Q: The starting design is an antibody Fv against a Knr4/Smi1-like domain-containing protein from Flavobacterium. How does it sit?

Starting design: VH: QVQLVQSGAEVKKPGASVKVSCKASGYTLASFSLHWVRQAPGQGLEWMGYIYARFGLIKYNEKFKGKATMTSDTSASTAYMELSSLRSDDTAVYYCARIADGSLGLGYWGQGTTVTVSS VL: DIVMTQSPSTLSASVGDRVTITCKASQSVYKQLAWYQQKPGKAPKLLISDASTLESGVPSRFSGSGSGTEFTLTISSLQPDDFATYFCQQKLYVPWTFGQGTKLEIK

Target: MTKDLVNLTVKYSFPKRDLKSSIEIADIESYSNLKLPEDYVYYLENYFGFDQFIGVEFIKLWSLEEIIEANESYNIVNELQQTIGIGSNGSGEFIGIEFDENENIKIILSPFIDLDSKYNIEIGSSFTDFLIRLDNGVDWF

Backbone model:
């Protein structure tokens, strides 16, 4: 986890988790067959989701308890190889983590309505970088 | 406030074509998928397809491929649906609709455009 | 195409009744199911998205439940404004498909 991530969660008053979840990180990793990046795991373990503007864009980040159900409901993990949804922008796109064959990741925005990786837009090189870009006023496009 | 205002009713002969417009206000047309839904007299609802200009997406229900052509003019904030080679069974009310905020349900609807095809 | 089958096709009820309409999908659509109300000569109105999420401005007497292949719309205490036709719709797979509709009539 980085100082930048901690500073951003304080700046935007991410709702702190006060009780341990019955859902564990291992449950999500088993569900998706993906190893979640450490900075995103820090978010999941310490916060109850998030839904507000950062800069000029609205985001909803799903909580630990919501990840599996949301991905099932939209069929994201099953339709997109090596991709797990982590939230939405409220405008018909999901926010996700896409993995390459070398375990490199990027944060993507993609339409819920047509699940195809060719529509993926990179919005961060890491979960922390994604939040930094928004904090700096970068828009989806 | 989001509004979709469609062009007026049309009466056409078999073999003609018709172009229905849907003018959007209160949001940027390209930023949400815009759907077309038809309802034949006394019948249920049929999804025809959508256009999503931000991603360059156009999807048709296969039933309407070759019959319907969807386009948009983002500078005029207007979507269009053209129906070609009209037949009497194309008689219906045609709606444009936009997805709701935060879901893919169709939350905003135009008032409908009645297209009547008769000889 | 996913076939959405509503039951019943027509329902007669009185003001104050509890009413349940069912919708069955030919294969799982998870929770990607919407309910619409339509009155004669009007566009459909979205009531419920994602199987159970009530849309803003929709009275709390409306509720939705279900997932996978079986869904219900419930009106807990029928009001005069509720006599209309109701449609379910799956919104997961192209083509999006509607149920055939349920006409709710005054008894």
């Amino acid at each position: 986890m980085t100082k930048d991530l901690v500073n951003l969660t304080v700046k935007y008053s991410f709702p702190k988790r006060d009780l341990k979840s019955s859902i564990e990180i291992a449950d999500i990793e088993s569900y998706s067959n993906l190893k979640l990046p450490e900075d995103y795991v820090y978010y999941l373990e310490n916060y109850f989701g998030f839904d507000q503007f950062i800069g000029v864009e609205f985001i909803k980040l799903w909580s630990l308890e919501e990840i599996i159900e949301a991905n099932e409901s939209y069929n994201i993990v099953n339709e997109l190889q090596q991709t797990i949804g982590i939230g939405s922008n409220g405008s018909g796109e999901f926010i996700g983590i896409e993995f390459d064959e070398n375990e490199n990741i990027k944060i993507i925005l993609s339409p819920f309505i047509d699940l195809d990786s060719k529509y993926n837009i990179e919005i961060g090189s890491s979960f922390t970088d994604f939040l930094i870009r928004l904090d700096n006023g970068v828009d989806w496009f | 406030q989001v509004q979709l205002v469609q062009s007026g009713a049309e009466v056409k002969k078999p073999g003609a074509s018709v172009k229905v417009s849907c003018k959007a206000s209160g949001y940027t047309l390209a930023s949400f998928s815009l759907h077309w839904v038809r309802q034949a007299p006394g019948q249920g609802l049929e999804w025809m397809g959508y256009i999503y200009a931000r991603f360059g997406l156009i999807k048709y229900n296969e039933k309407f491929k070759g019959k319907a052509t969807m386009t948009s003019d983002t500078s005029a904030s207007t979507a269009y649906m053209e129906l070609s080679s009209l037949r009497s069974d194309d008689t219906a009310v045609y709606y444009c609709a936009r997805i709701a905020d935060g879901s893919l349900g169709l939350g905003y609807w135009g008032q409908g455009t009645t297209v009547t095809v008769s000889s | 195409d996913i076939v959405m089958t509503q039951s019943p096709s027509t329902l007669s009820a009185s003001v104050g009744d509890r009413v349940t309409i069912t919708c069955k999908a030919s294969q799982s659509v998870y929770k990607q199911l919407a309910w619409y109300q339509q009155k004669p000569g009007k566009a459909p109105k979205l009531l419920i998205s994602d199987a159970s999420t009530l849309e803003s401005g929709v009275p709390s007497r409306f509720s939705g439940s279900g997932s996978g292949t079986e869904f219900t719309l419930t009106i807990s205490s029928l009001q005069p404004d509720d006599f209309a036709t109701y449609f379910c719709q799956q919104k997961l797979y192209v083509p999006w498909t509607f149920g055939q509709g349920t006409k709710l009539e005054i008894k």

A: Every structure and outcome here is a computational prediction, not a measurement. Binder residues carry H: or L: for the heavy or light chain, target residues have no prefix, and numbering is sequential along each chain.

In CDR-H2, H:Y52, H:R54 and H:F55 gather around E93, while H:L57 rests on Y119. H:F32 meets S91, and H:L104 lies against F112. The light chain covers E72 through N75.

Q: What does L to W at position H:104 do?

A: Predicted affinity is far lower. The CDR-H3 leucine makes a hydrophobic contact with F112, but with tryptophan the complex cannot be placed reliably. The large indole may not fit, though there are no new contacts to confirm that. Leucine stays.

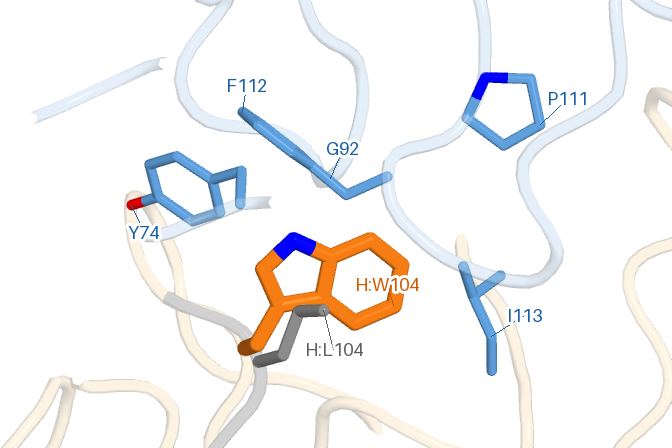
L to W at position H:104 is shown near F112 and I113, with the old side chain gray, the new one orange and target residues blue. These views use one predicted model apiece and draw its polar contacts as dashes; the text goes by what most predictions agree on, which may be fewer bonds.

Q: And L to K at position H:57?

A: It scores about level with the starting design. Lysine keeps leucine's contact with Y119, touches D114 and hydrogen-bonds to the backbone of I113 and D114. The cost of taking water away from a charged group may offset those bonds. The edit is not kept.

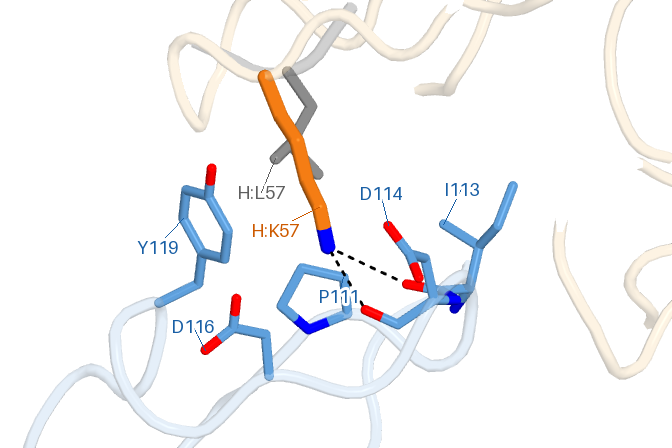
L to K at position H:57 is shown with I113, D114 and Y119.

Q: What about F to R at position H:55?

A: This edit is predicted to improve binding. Phenylalanine lies against E93, P111 and I121. Arginine preserves those contacts, reaches F141, forms a salt bridge with E93 and hydrogen-bonds to the backbone of L109 and Y119. Next door, H:R54 moves its salt bridge from E93 to E57.

Arginine seems to suit this mixed site, offering a hydrocarbon stem to the nonpolar residues and a positive tip to the acid and backbone carbonyls. This design becomes the current lead.

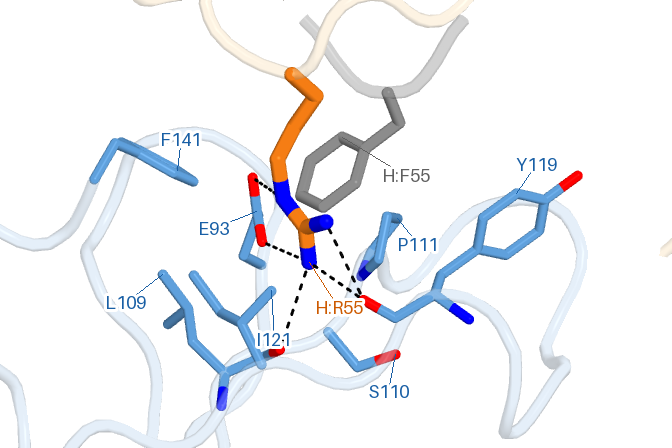
F to R at position H:55 is shown among E93, L109, P111, Y119, I121 and F141.

Q: How does L to I at position H:57 fare?

A: It outperforms the current lead in silico and is carried forward. Both side chains rest on Y119. Elsewhere, H:L104 gains contact with Y74 and H:I99 leaves S91. The contacts do not clearly explain the gain; isoleucine branches closer to the backbone and might steady the loop.

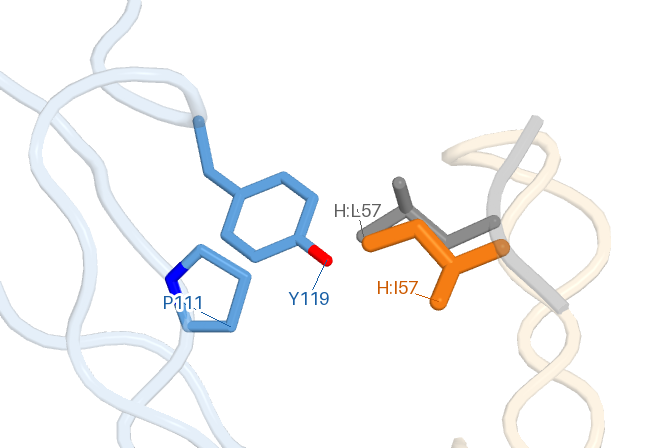
L to I at position H:57 is shown beside P111 and Y119.

Q: On the light chain, what comes of K to R at position L:31?

A: The predicted effect is neutral. This CDR-L1 residue forms a salt bridge with E69 either way, and arginine's added contact with S73 brings no evident benefit. Lysine remains.

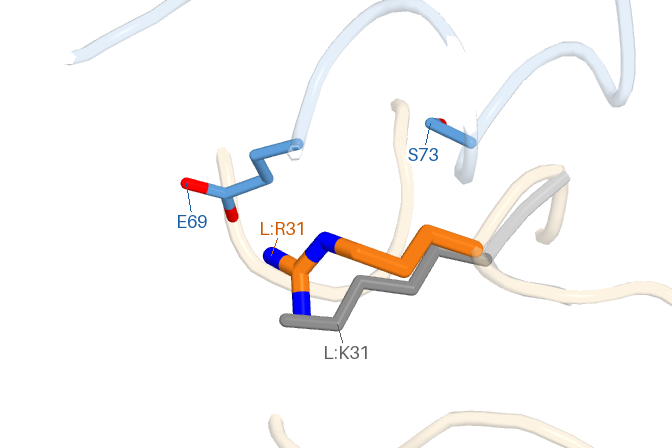
K to R at position L:31 is shown with E69 and S73.

Q: What happens with Y to R at position H:52?

A: It scores below the current lead and is dropped. Tyrosine lies against E93 and hydrogen-bonds to it, whereas arginine makes a salt bridge. Meanwhile, H:R55 loses its bond to the L109 backbone and H:L104 leaves I113. With H:R54 and H:R55 already nearby, another arginine may crowd the loop with positive charge.

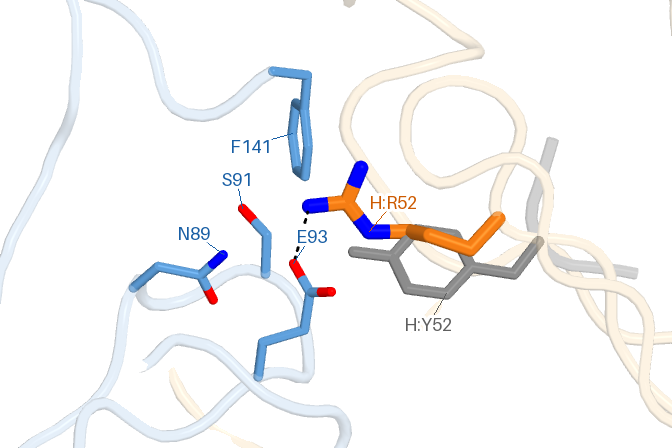
Y to R at position H:52 is shown near S91, E93 and F141.

Q: And Y to L at position H:52?

A: Predicted affinity is about unchanged, so tyrosine stays. Leucine still touches E93 but cannot hydrogen-bond to it, suggesting that bond is dispensable. The same L109 and I113 contacts disappear as in the arginine trial, so those losses alone are unlikely to explain arginine's penalty. Its charge or length is a likelier cause.

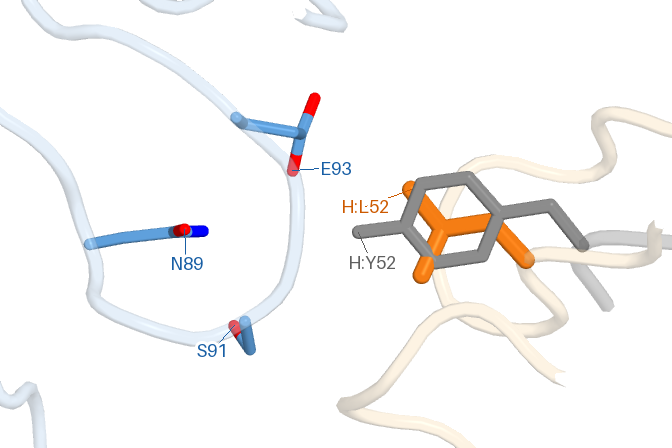
Y to L at position H:52 is shown near N89, S91 and E93.

Q: What does L to N at position H:104 do?

A: It performs much like the current lead in silico and is not adopted. Leucine by now touches Y74, F112 and I113; asparagine stays against F112 and hydrogen-bonds to Y74. Together with the tryptophan trial, this suggests that size matters more here than hydrophobicity.

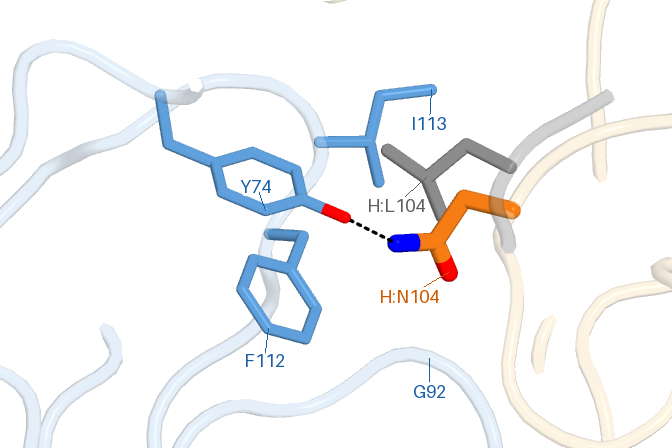
L to N at position H:104 is shown with Y74, F112 and I113.

Q: How about Y to F at position L:30?

A: It scores about the same. Removing the hydroxyl removes a hydrogen bond to N75, but the ring still lies along S73 and N75 and also meets E72. The ring may be the more useful part of this residue. Tyrosine is retained.

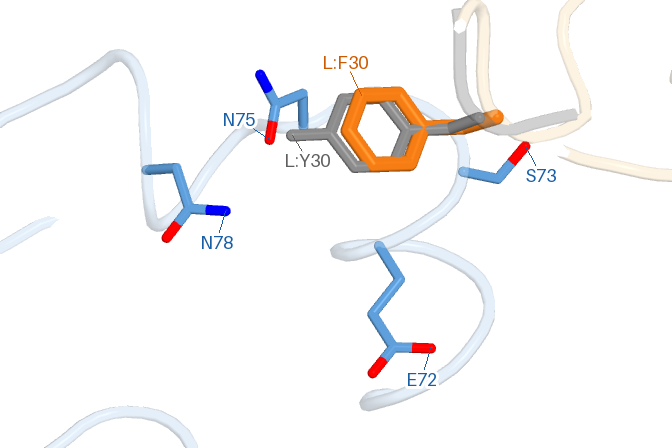
Y to F at position L:30 is shown alongside E72, S73 and N75.

Q: What follows from R to D at position H:55?

A: The predicted effect is strongly negative, and arginine stays. Aspartate touches F141 but gives up the salt bridge, the backbone hydrogen bonds and the contacts with P111 and I121. It also puts a negative charge near E93. Repulsion and shorter reach probably both contribute.

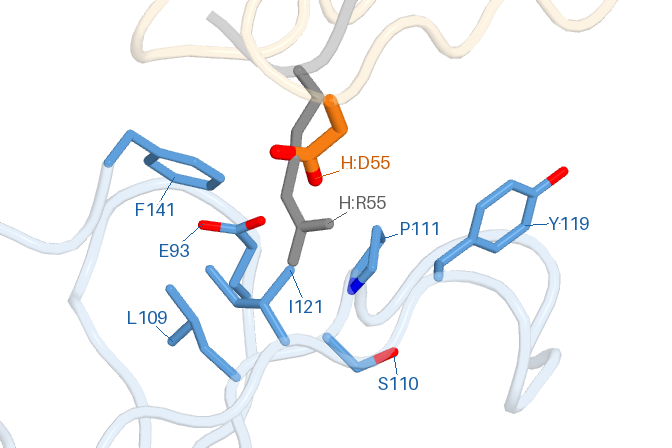
R to D at position H:55 is shown among E93, P111, I121 and F141.

Q: And L to Q at position L:92?

A: Predicted affinity is higher, and the edit joins the current lead. In CDR-L3, leucine rests against Y74, while glutamine hydrogen-bonds to its backbone. Nearby, L:Y93 gains contact with E79, and L:K31 loses its E69 salt bridge but forms a backbone-to-backbone hydrogen bond with S73. The amide plausibly satisfies a polar backbone group that leucine cannot, though the surrounding shifts may also matter.

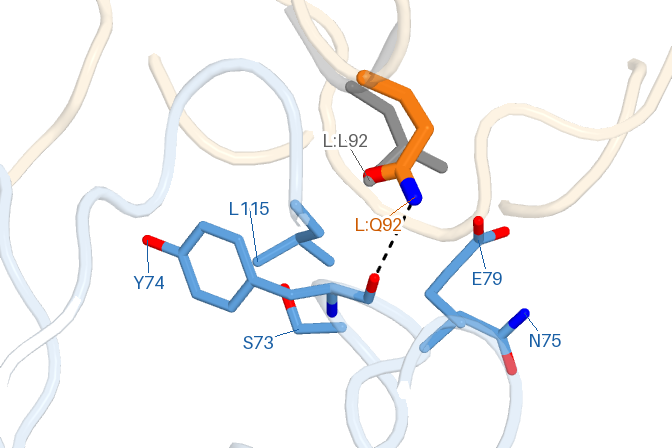
L to Q at position L:92 is shown with S73, Y74, N75 and E79.

Q: What about S to Y at position H:33?

A: It is predicted to leave binding essentially unchanged. This CDR-H1 serine only grazes I113. Tyrosine lies against I113 and E93 and hydrogen-bonds to E93, but H:Y52 loses its own hold on E93, and H:I57 leaves Y119. The new contacts appear to replace old ones, and serine stays.

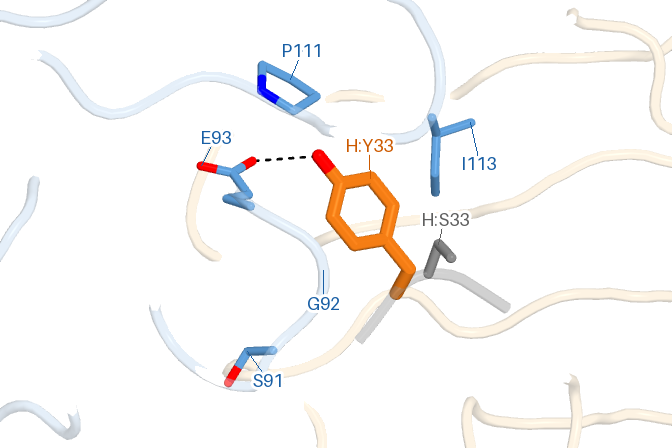
S to Y at position H:33 is shown near E93, P111 and I113.

Q: How does F to P at position H:32 fare?

A: It underperforms the current lead in silico and is set aside. Both residues touch S91, so the contacts do not explain the drop. Proline offers less surface and restricts the backbone, either of which might disturb the fit of CDR-H1.

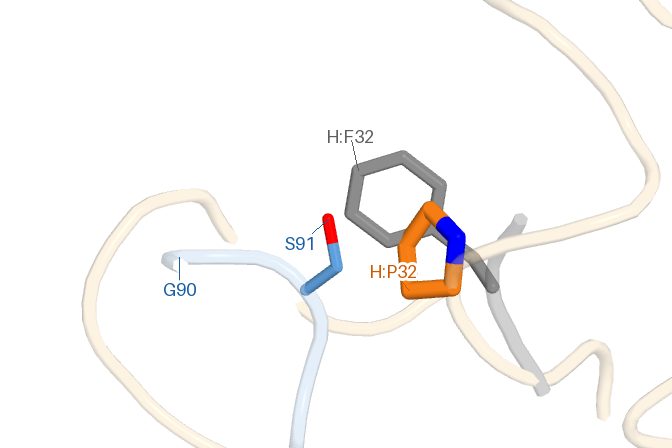
F to P at position H:32 is shown beside G90 and S91.

Q: And K to S at position L:31?

A: The predicted effect is negligible, and lysine is kept. Both residues touch S73 and hydrogen-bond to it backbone to backbone. That bond needs no particular side chain, which may explain the tolerance.

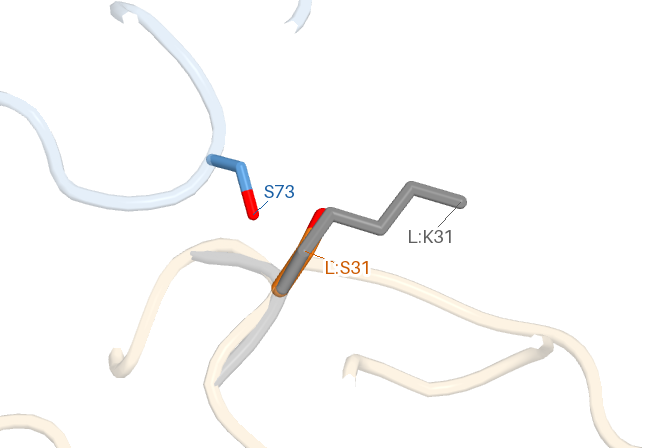
K to S at position L:31 is shown with S73.

Q: Which design comes out best overall?

A: The one combining F to R at position H:55, L to I at position H:57 and L to Q at position L:92. It scores far above the starting design, and its interface is predicted with confidence.

Its sequence: VH: QVQLVQSGAEVKKPGASVKVSCKASGYTLASFSLHWVRQAPGQGLEWMGYIYARRGIIKYNEKFKGKATMTSDTSASTAYMELSSLRSDDTAVYYCARIADGSLGLGYWGQGTTVTVSS VL: DIVMTQSPSTLSASVGDRVTITCKASQSVYKQLAWYQQKPGKAPKLLISDASTLESGVPSRFSGSGSGTEFTLTISSLQPDDFATYFCQQKQYVPWTFGQGTKLEIK

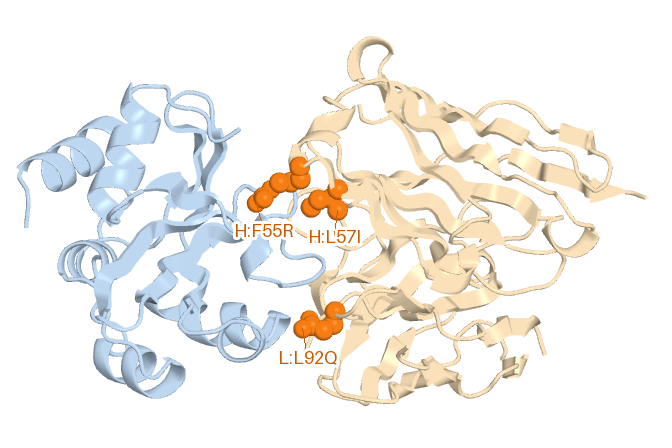
The whole final complex is shown with the target pale blue, the binder pale orange and the side chains that differ from the start as orange spheres.

Q: What does this target want from a binder?

A: The predictions favor arginine at H:55, pairing with E93, bonding to the target's backbone and lying against P111, I121 and F141. They also favor isoleucine at H:57 against Y119 and glutamine at L:92 to reach the Y74 backbone.

Around these, H:R54 pairs with E57, H:K59 pairs with D114, the rings of H:Y50 and L:W96 cover I113, and L:Q32 and L:Y93 hydrogen-bond to S73 and E79 respectively, though no trial tests those positions. An uncharged tyrosine or leucine suits H:52, and a medium-sized side chain suits H:104 beside F112. L:30 accepts tyrosine or phenylalanine, and L:31 is permissive.

The predictions argue most strongly against aspartate at H:55 and tryptophan at H:104, and also against arginine at H:52 and proline at H:32.